# Point mutations in a nanobody against the tRNA-modification protein TsaE

## The chemical problem

The target is TsaE (tRNA threonylcarbamoyladenosine biosynthesis protein) from a Chloroflexota bacterium, a protein that helps make a universal tRNA modification. The site is chemically mixed. One side is a greasy patch of leucine, proline, phenylalanine and methionine, edged by charged side chains. The other is a strand surface where two tryptophans sit beside histidine, glutamine and glutamate. A binder has to cover the nonpolar parts without stranding polar groups against them.

Target sequence: MTQPALQIFSPNAHSTRQFGQQLGQLLQPHDVVCLVGGLGAGKTTFAAGVGQGWGSTSRLTSPTYTLVHEHHRSADSQTLYHVDAYRLETPDALESVGFGDIWEGNGPILIEWPERLGDMLPSEHLWIEIEAESELDENQRTLRFWSQGERAGQLLTEFEASRK

Starting nanobody sequence: DVQLVESGGGLVQPGGSLRLSCAYSGSTSSINAMDWYRQAPGKERELVAGIFKYKPIGADSTNYADSVKGRFTISRDSAKNTVYLQMNSLKPEDTAVYYCNAYTLTRSGVANYWGQGTQVTVSS

Co-folded model of the target and the binder:
Amino acid sequence: MTQPALQIFSPNAHSTRQFGQQLGQLLQPHDVVCLVGGLGAGKTTFAAGVGQGWGSTSRLTSPTYTLVHEHHRSADSQTLYHVDAYRLETPDALESVGFGDIWEGNGPILIEWPERLGDMLPSEHLWIEIEAESELDENQRTLRFWSQGERAGQLLTEFEASRK
Amino acid sequence: DVQLVESGGGLVQPGGSLRLSCAYSGSTSSINAMDWYRQAPGKERELVAGIFKYKPIGADSTNYADSVKGRFTISRDSAKNTVYLQMNSLKPEDTAVYYCNAYTLTRSGVANYWGQGTQVTVSS
């Protein structure tokens, strides 16, 4: 098993949100960030942080049945796409997401349940696995990062530097 | 298409263990993820555990519902085309029909394939 490029321990939900916020501040158009983990793993907490760091005027909550939420910020005309592929189960759902528009959009893309996209997932992306330490460690998380592609590697390097 | 056959269910006392198996066949190269779901009487079917291969690193990644984390382990033996669910420290609330699911996404569409289910009963 290939080791992550970065592994972080988060002692509580506040820290998990702050890591999201730090990453959100660095996002550029076309950055793809994948959040991996089961229900309750802390993906929503991290995503809320990302939205805050990026400057979203609206709260990032998992899209669920709508599959995609669009978010804006006051600083420019970028759109942050928050995709939740968990319910991507039918041809109609697949068509309703509008991946062509999303991939070509002006802004970063945050994807929950990226495993459901298969070969549709952009080849360049940041992959973040969020794992609870155990059922007894309520708010502790381990975050593991992999990057695919040059820009994703640069983003991860900037993120690591911003933590210090 | 994809065919799935579950086995390994049964009656077990609280604290006991069972291992479920899901043999898969057919168009297996199109499978993006394989999951175990369960459905208790009067409840909606819920995701229990999932496994998928993250191709860039060639390794399986797994996820679990909070209610089973630390007690259940999903694994795959690709040589046998079989996914397993090892269930330890079983509780009465784990009683359900357990279903194997294969999720596929190709250029021609998206589909879910289901096994027939296997009953797990945890009671004293």

Numbering runs sequentially along each chain as shown. No binding experiment stands behind this account: the structures, like the effects on binding, are all model predictions.

In the starting model, the binder's CDR2 covers the strand surface: Phe52 lies on target Val36, Glu115 and Trp127, Tyr54 on His125 and Trp127, and Ile57 on Trp146. CDR3 covers the greasy patch through Tyr103, Leu105 and Val110. Binder Asp35 and Lys55 form salt bridges with target Arg116 and Asp119. Each step below makes one mutation in the incumbent, the best design so far.

## Step 1: Val110 to Phe

The mutation is valine 110 to phenylalanine, in CDR3. Val110 packs against target Glu89, Thr90 and Pro91.

For binding to the target, valine 110 to phenylalanine is predicted to be beneficial, and the mutant becomes the incumbent. Phe110 rests on the same three residues. Elsewhere, the backbones of Pro56 and Ile57 gain hydrogen bonds to Thr2, while the Lys55 salt bridge with Asp119 disappears. Both side chains are nonpolar and their contacts match, so the local picture does not explain the gain.

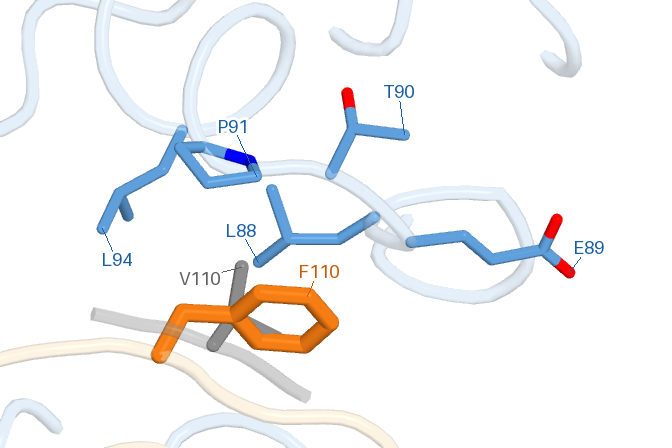
Valine 110 (gray) to phenylalanine (orange) in the binder, with target residues Leu88, Glu89, Thr90, Pro91 and Leu94 in blue. Throughout, dashed lines are the polar contacts of just the one model drawn; some don't hold up in repeat predictions, and the text doesn't count them.

## Step 2: Ile57 to Tyr

The mutation is isoleucine 57 to tyrosine, in CDR2. Ile57 packs on target Trp146, and its backbone hydrogen-bonds with that of Thr2.

Isoleucine 57 to tyrosine is a large predicted loss for binding, so the incumbent stays. Tyr57 actually makes more contacts, reaching Thr2, Trp127 and Trp146 and hydrogen-bonding to His125. However, the whole binder shifts: Tyr37 trades its hydrogen bond to Arg116 for one to Glu89, and Phe52 leaves Val36. A plausible reason is that the larger side chain fits here only by displacing its neighbors.

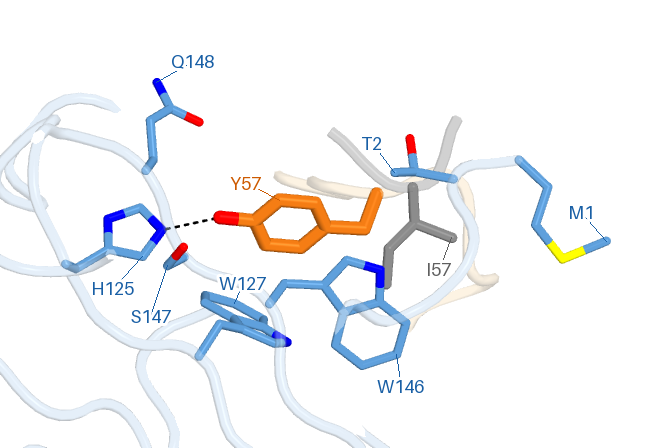
Isoleucine 57 to tyrosine in the binder, shown with target residues Met1, Thr2, His125, Trp127, Trp146, Ser147 and Gln148.

## Step 3: Tyr54 to Asp

The mutation is tyrosine 54 to aspartate, in CDR2. Tyr54 hydrogen-bonds to target His125 and packs on both His125 and Trp127.

Once tyrosine 54 to aspartate is introduced, the binder becomes a far weaker binder in the model's prediction, and the incumbent is kept. The model does not settle on a trustworthy placement for this variant, so there are no new contacts to interpret. The likely reason is that a short, charged side chain cannot replace the ring that covers Trp127.

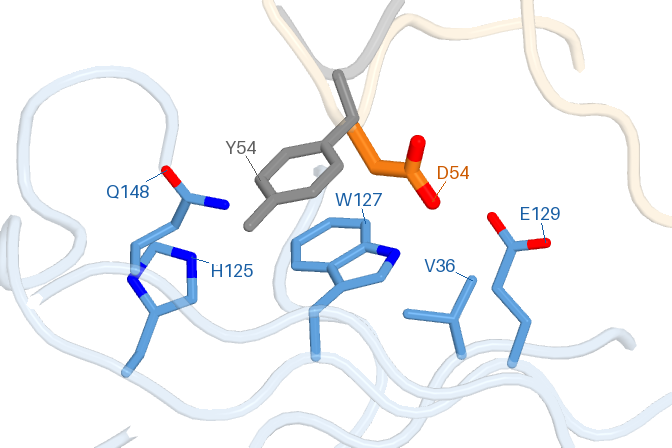
Tyrosine 54 to aspartate in the binder, with the variant laid onto the earlier design's pose beside target residues Val36, His125, Trp127, Glu129 and Gln148.

## Step 4: Phe110 to Asn

The mutation is phenylalanine 110 to asparagine, at the CDR3 position changed in step 1. Phe110 packs on target Glu89, Thr90 and Pro91.

For binding to the target, phenylalanine 110 to asparagine is predicted to be strongly harmful, and it is not carried forward. Asn110 only grazes Leu88, Glu89, Thr90 and Pro91. Asn32 and Tyr103 pick up hydrogen bonds to the backbones of Glu115 and Arg116, but Tyr37 loses its bond to Arg116, and the backbone bonds from Pro56 and Ile57 to Thr2 vanish. A polar amide probably suits this largely nonpolar surface poorly.

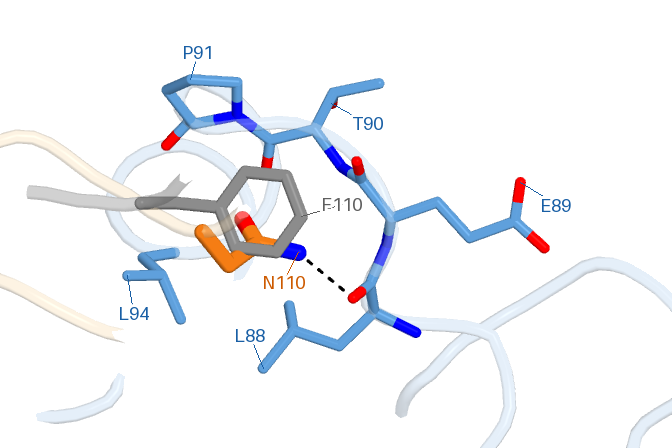
Phenylalanine 110 to asparagine in the binder, shown with target residues Leu88, Glu89, Thr90, Pro91 and Leu94.

## Step 5: Tyr103 to Phe

The mutation is tyrosine 103 to phenylalanine, in CDR3, which removes a single hydroxyl. Tyr103 hydrogen-bonds to the backbone of target Leu88 and packs on Arg116.

Tyrosine 103 to phenylalanine is a predicted gain for binding, and it enters the incumbent. Phe103 packs on both Leu88 and Arg116. Lys55 regains its salt bridge with Asp119 and Phe110 reaches Phe99, whereas Asp35 loses its salt bridge with Arg116. The inference is that the ring's nonpolar surface matters more here than the hydroxyl's hydrogen bond.

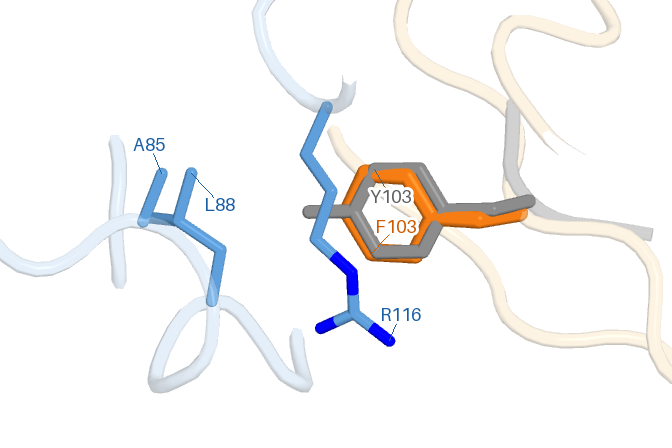
Tyrosine 103 to phenylalanine in the binder, shown with target residues Ala85, Leu88 and Arg116.

## Step 6: Pro56 to Phe

The mutation is proline 56 to phenylalanine, in CDR2. Pro56 packs on target Gln148, and its backbone hydrogen-bonds to Thr2.

Once proline 56 to phenylalanine is introduced, the binder becomes a much weaker binder by prediction, and the incumbent remains. Phe56 keeps both contacts and adds His125. Farther away, the Lys55 salt bridge with Asp119 is lost, and Phe110 swaps Phe99 for Glu89 and Pro91. These changes do not account for so large a drop.

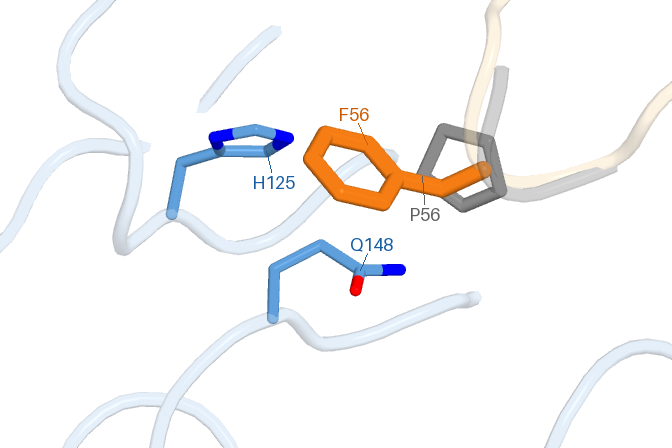
Proline 56 to phenylalanine in the binder, shown with target residues His125 and Gln148.

## Step 7: Phe52 to Trp

The mutation is phenylalanine 52 to tryptophan, in CDR2. Phe52 packs on target Val36, Glu115 and Trp127, near the middle of the interface.

For binding to the target, phenylalanine 52 to tryptophan is predicted to be severely harmful, and it is set aside. Trp52 still touches Val36 and Glu115 but no longer Trp127. The hydrogen bond from Ser61 to Glu129 and the contact between Phe110 and Phe99 also go. The space probably suits a phenyl ring better than the bulkier indole.

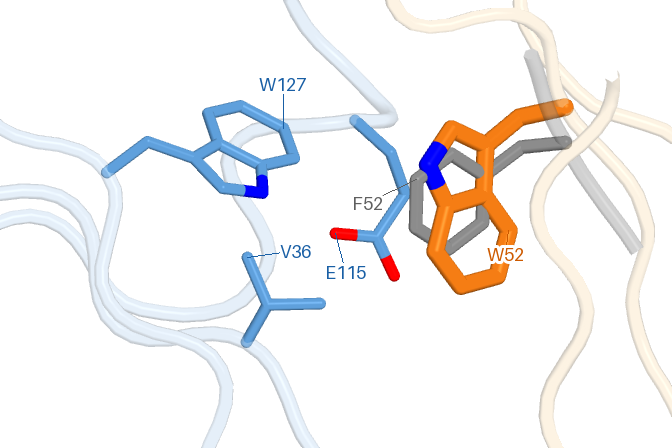
Phenylalanine 52 to tryptophan in the binder, shown with target residues Val36, Glu115 and Trp127.

## Step 8: Ile57 to Met

The mutation is isoleucine 57 to methionine, back at the CDR2 position of step 2. Ile57 packs on target Trp146 and shares a backbone hydrogen bond with Thr2.

Isoleucine 57 to methionine is a large predicted loss for binding, so the incumbent does not change. Met57 keeps Trp146 but loses the bond to Thr2, and Ser61 loses its hydrogen bond to Glu129. One possible reason is that methionine's floppier, unbranched chain is held less firmly than isoleucine.

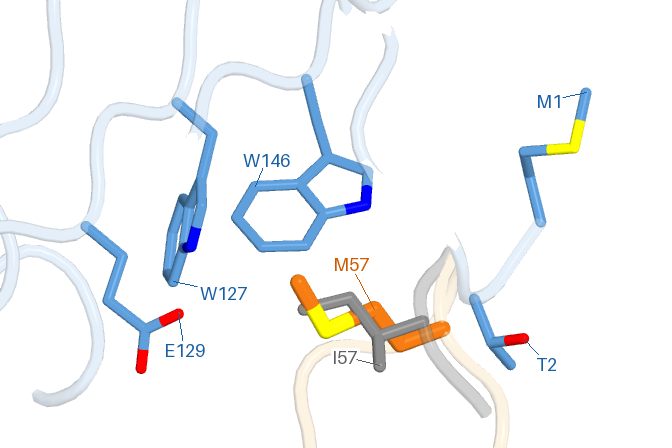
Isoleucine 57 to methionine in the binder, shown with target residues Met1, Thr2, Trp127, Glu129 and Trp146.

## Step 9: Ala33 to Val

The mutation is alanine 33 to valine, in CDR1. Ala33 makes only slight contact with target Glu115.

Once alanine 33 to valine is introduced, the binder becomes a tighter binder in the prediction, and the mutation joins the incumbent. Val33 packs on Glu115 and Arg116, and Phe110 reaches Met120. In exchange, Asn32 no longer packs on Arg116 and the Lys55 salt bridge with Asp119 is lost again. The added methyl groups probably fill space that alanine leaves open.

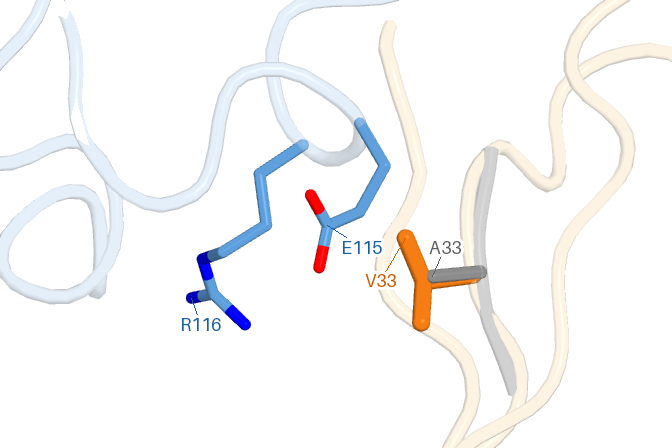
Alanine 33 to valine in the binder, shown with target residues Glu115 and Arg116.

## Step 10: Leu105 to Tyr

The mutation is leucine 105 to tyrosine, in CDR3. Leu105 packs on target Met120.

For binding to the target, leucine 105 to tyrosine is predicted to be inconsequential, and the incumbent is retained. Tyr105 spreads over Leu88, Leu94, Phe99, Leu117 and Met120, but Phe110 gives up Leu117 and Met120 while gaining Glu89. The new ring seems partly to take over surface that Phe110 already covers.

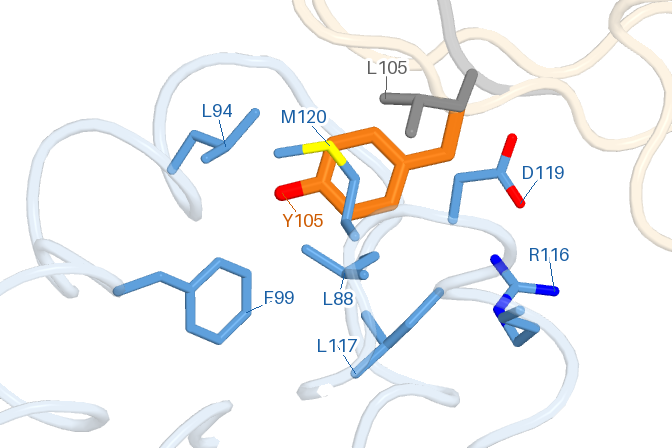
Leucine 105 to tyrosine in the binder, shown with target residues Leu88, Leu94, Phe99, Arg116, Leu117, Asp119 and Met120.

## Step 11: Phe110 to Pro

The mutation is phenylalanine 110 to proline, in CDR3. In the current incumbent, Phe110 packs on target Leu88, Leu94, Leu117 and Met120.

Phenylalanine 110 to proline is predicted to be binding-neutral, and the incumbent stands. Pro110 contacts Leu88, Glu89, Thr90, Pro91 and Leu94, while Leu105 picks up Leu117. Proline is also nonpolar, which may be why this surface tolerates it.

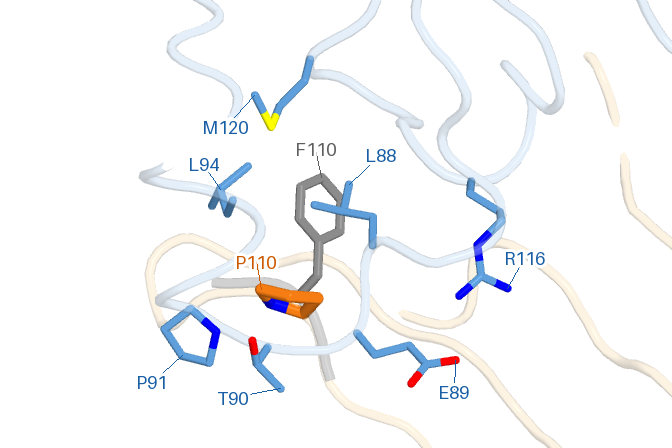
Phenylalanine 110 to proline in the binder, shown with target residues Leu88, Glu89, Thr90, Pro91, Leu94, Arg116 and Met120.

## Step 12: Phe110 to Ala

The mutation is phenylalanine 110 to alanine, at the same position and from the same four contacts: target Leu88, Leu94, Leu117 and Met120.

Once phenylalanine 110 to alanine is introduced, the binder becomes neither a tighter nor a weaker binder, as far as the model predicts, and the incumbent is unchanged. Ala110 touches only Leu88. Leu105 reaches Leu117, Asn32 packs on Arg116, and Lys55 recovers its salt bridge with Asp119. These gains may offset the lost ring.

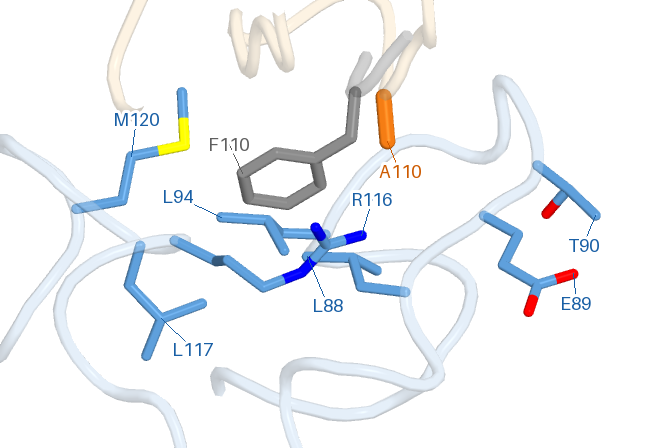
Phenylalanine 110 to alanine in the binder, shown with target residues Leu88, Glu89, Thr90, Leu94, Arg116, Leu117 and Met120.

## Step 13: Pro56 to Gln

The mutation is proline 56 to glutamine, in CDR2. Pro56 packs on target Gln148.

For binding to the target, proline 56 to glutamine is predicted to make no real difference, and it is not adopted. Gln56 hydrogen-bonds through its side chain to Gln148 and to the backbone of Ser147, and through its own backbone to Thr2. The likely reason for the small effect is that polar groups give up water to form such bonds, which offsets much of their value.

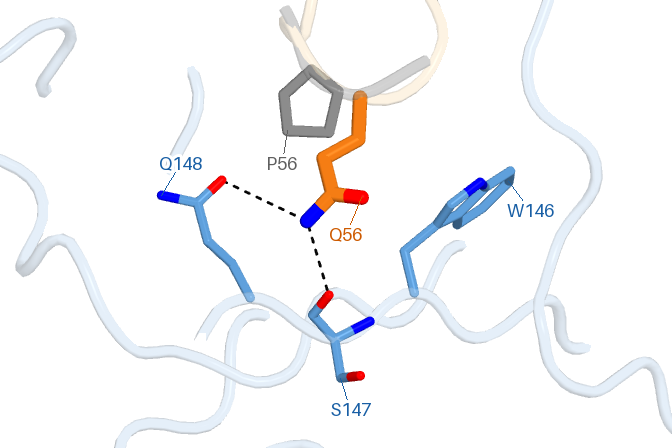
Proline 56 to glutamine in the binder, shown with target residues Trp146, Ser147 and Gln148.

## Step 14: Phe52 to Lys

The mutation is phenylalanine 52 to lysine, in CDR2. Phe52 packs on target Val36, Glu115 and Trp127.

Phenylalanine 52 to lysine is a large predicted loss for binding, and the incumbent is kept. The model finds no dependable placement for the variant, so its contacts cannot be read. Glu115 could in principle attract a lysine, but the charge probably cannot make up for the nonpolar ring lost beside Val36 and Trp127.

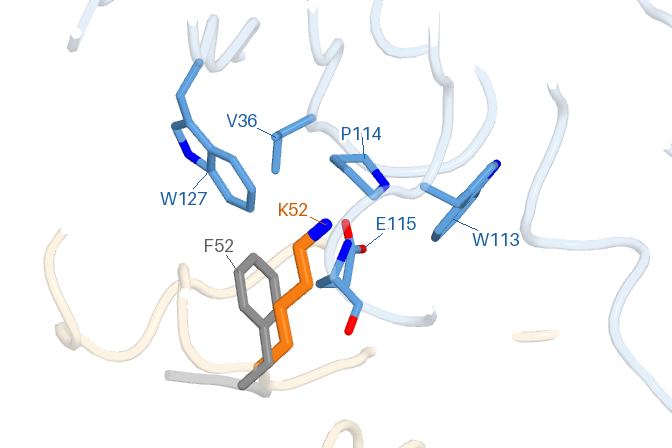
Phenylalanine 52 to lysine in the binder, with the variant laid onto the earlier design's pose beside target residues Val36, Trp113, Pro114, Glu115 and Trp127.

## Step 15: Tyr54 to His

The mutation is tyrosine 54 to histidine, in CDR2. Tyr54 hydrogen-bonds to target His125 and packs on His125 and Trp127.

Once tyrosine 54 to histidine is introduced, the binder becomes a far weaker binder, the model predicts, and the incumbent holds. His54 keeps every one of those contacts, and Lys69 adds one to Glu131. The contacts therefore do not explain the loss, though histidine's smaller, more polar ring may cover Trp127 less well.

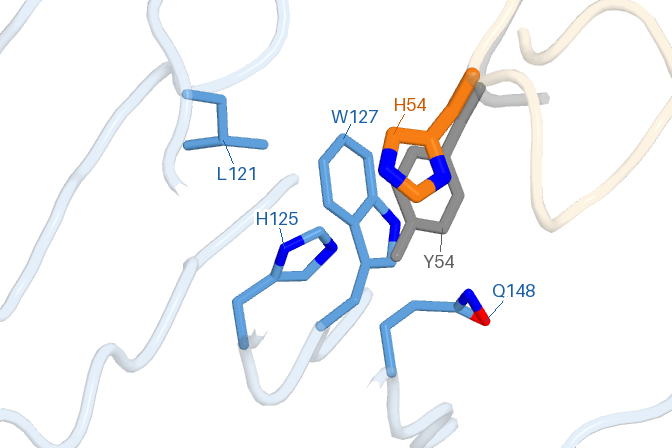
Tyrosine 54 to histidine in the binder, shown with target residues Leu121, His125, Trp127 and Gln148.

## The final design

The best design is the incumbent from step 9, which carries valine 110 to phenylalanine, tyrosine 103 to phenylalanine and alanine 33 to valine. It is predicted to bind far better than the starting nanobody.

Final nanobody sequence: DVQLVESGGGLVQPGGSLRLSCAYSGSTSSINVMDWYRQAPGKERELVAGIFKYKPIGADSTNYADSVKGRFTISRDSAKNTVYLQMNSLKPEDTAVYYCNAFTLTRSGFANYWGQGTQVTVSS

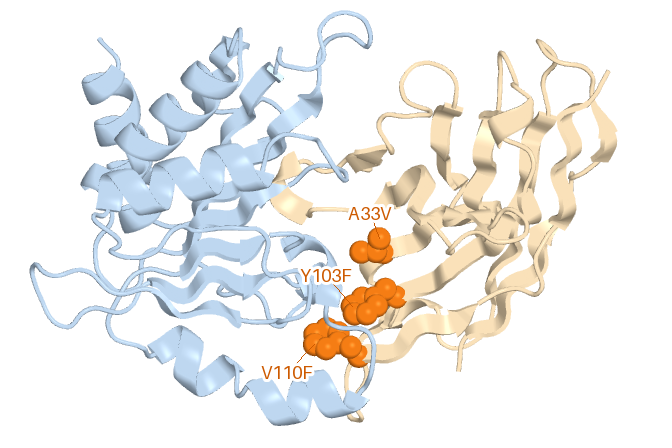
The whole final complex, with the target in pale blue, the binder in pale orange and the side chains that differ from the start as orange spheres.

## What this target wants from a binder

The predictions favor keeping the CDR2 core intact. Position 52 needs phenylalanine against Val36, Glu115 and Trp127; both the larger tryptophan and the charged lysine cost a great deal. Position 54 needs tyrosine over His125 and Trp127, since neither aspartate nor histidine replaces it. Position 57 favors compact, branched isoleucine against Trp146, with tyrosine and methionine both much worse. Position 56 accepts proline or glutamine but not phenylalanine.

Around Arg116 and Leu88, the predictions favor nonpolar side chains: phenylalanine at 103 and valine at 33. Position 110 should stay nonpolar. Phenylalanine improves on valine in the starting background, but alanine and proline do equally well in the later one, so the ring itself is not clearly essential. Asparagine there is strongly disfavored. Position 105 takes leucine or tyrosine.

Two broader cautions follow. Extra contacts do not guarantee a better predicted binder, as tyrosine 57 and phenylalanine 56 show. Nor do the salt bridges from Asp35 and Lys55 appear essential, because the final model has neither, although no mutation tests those residues directly.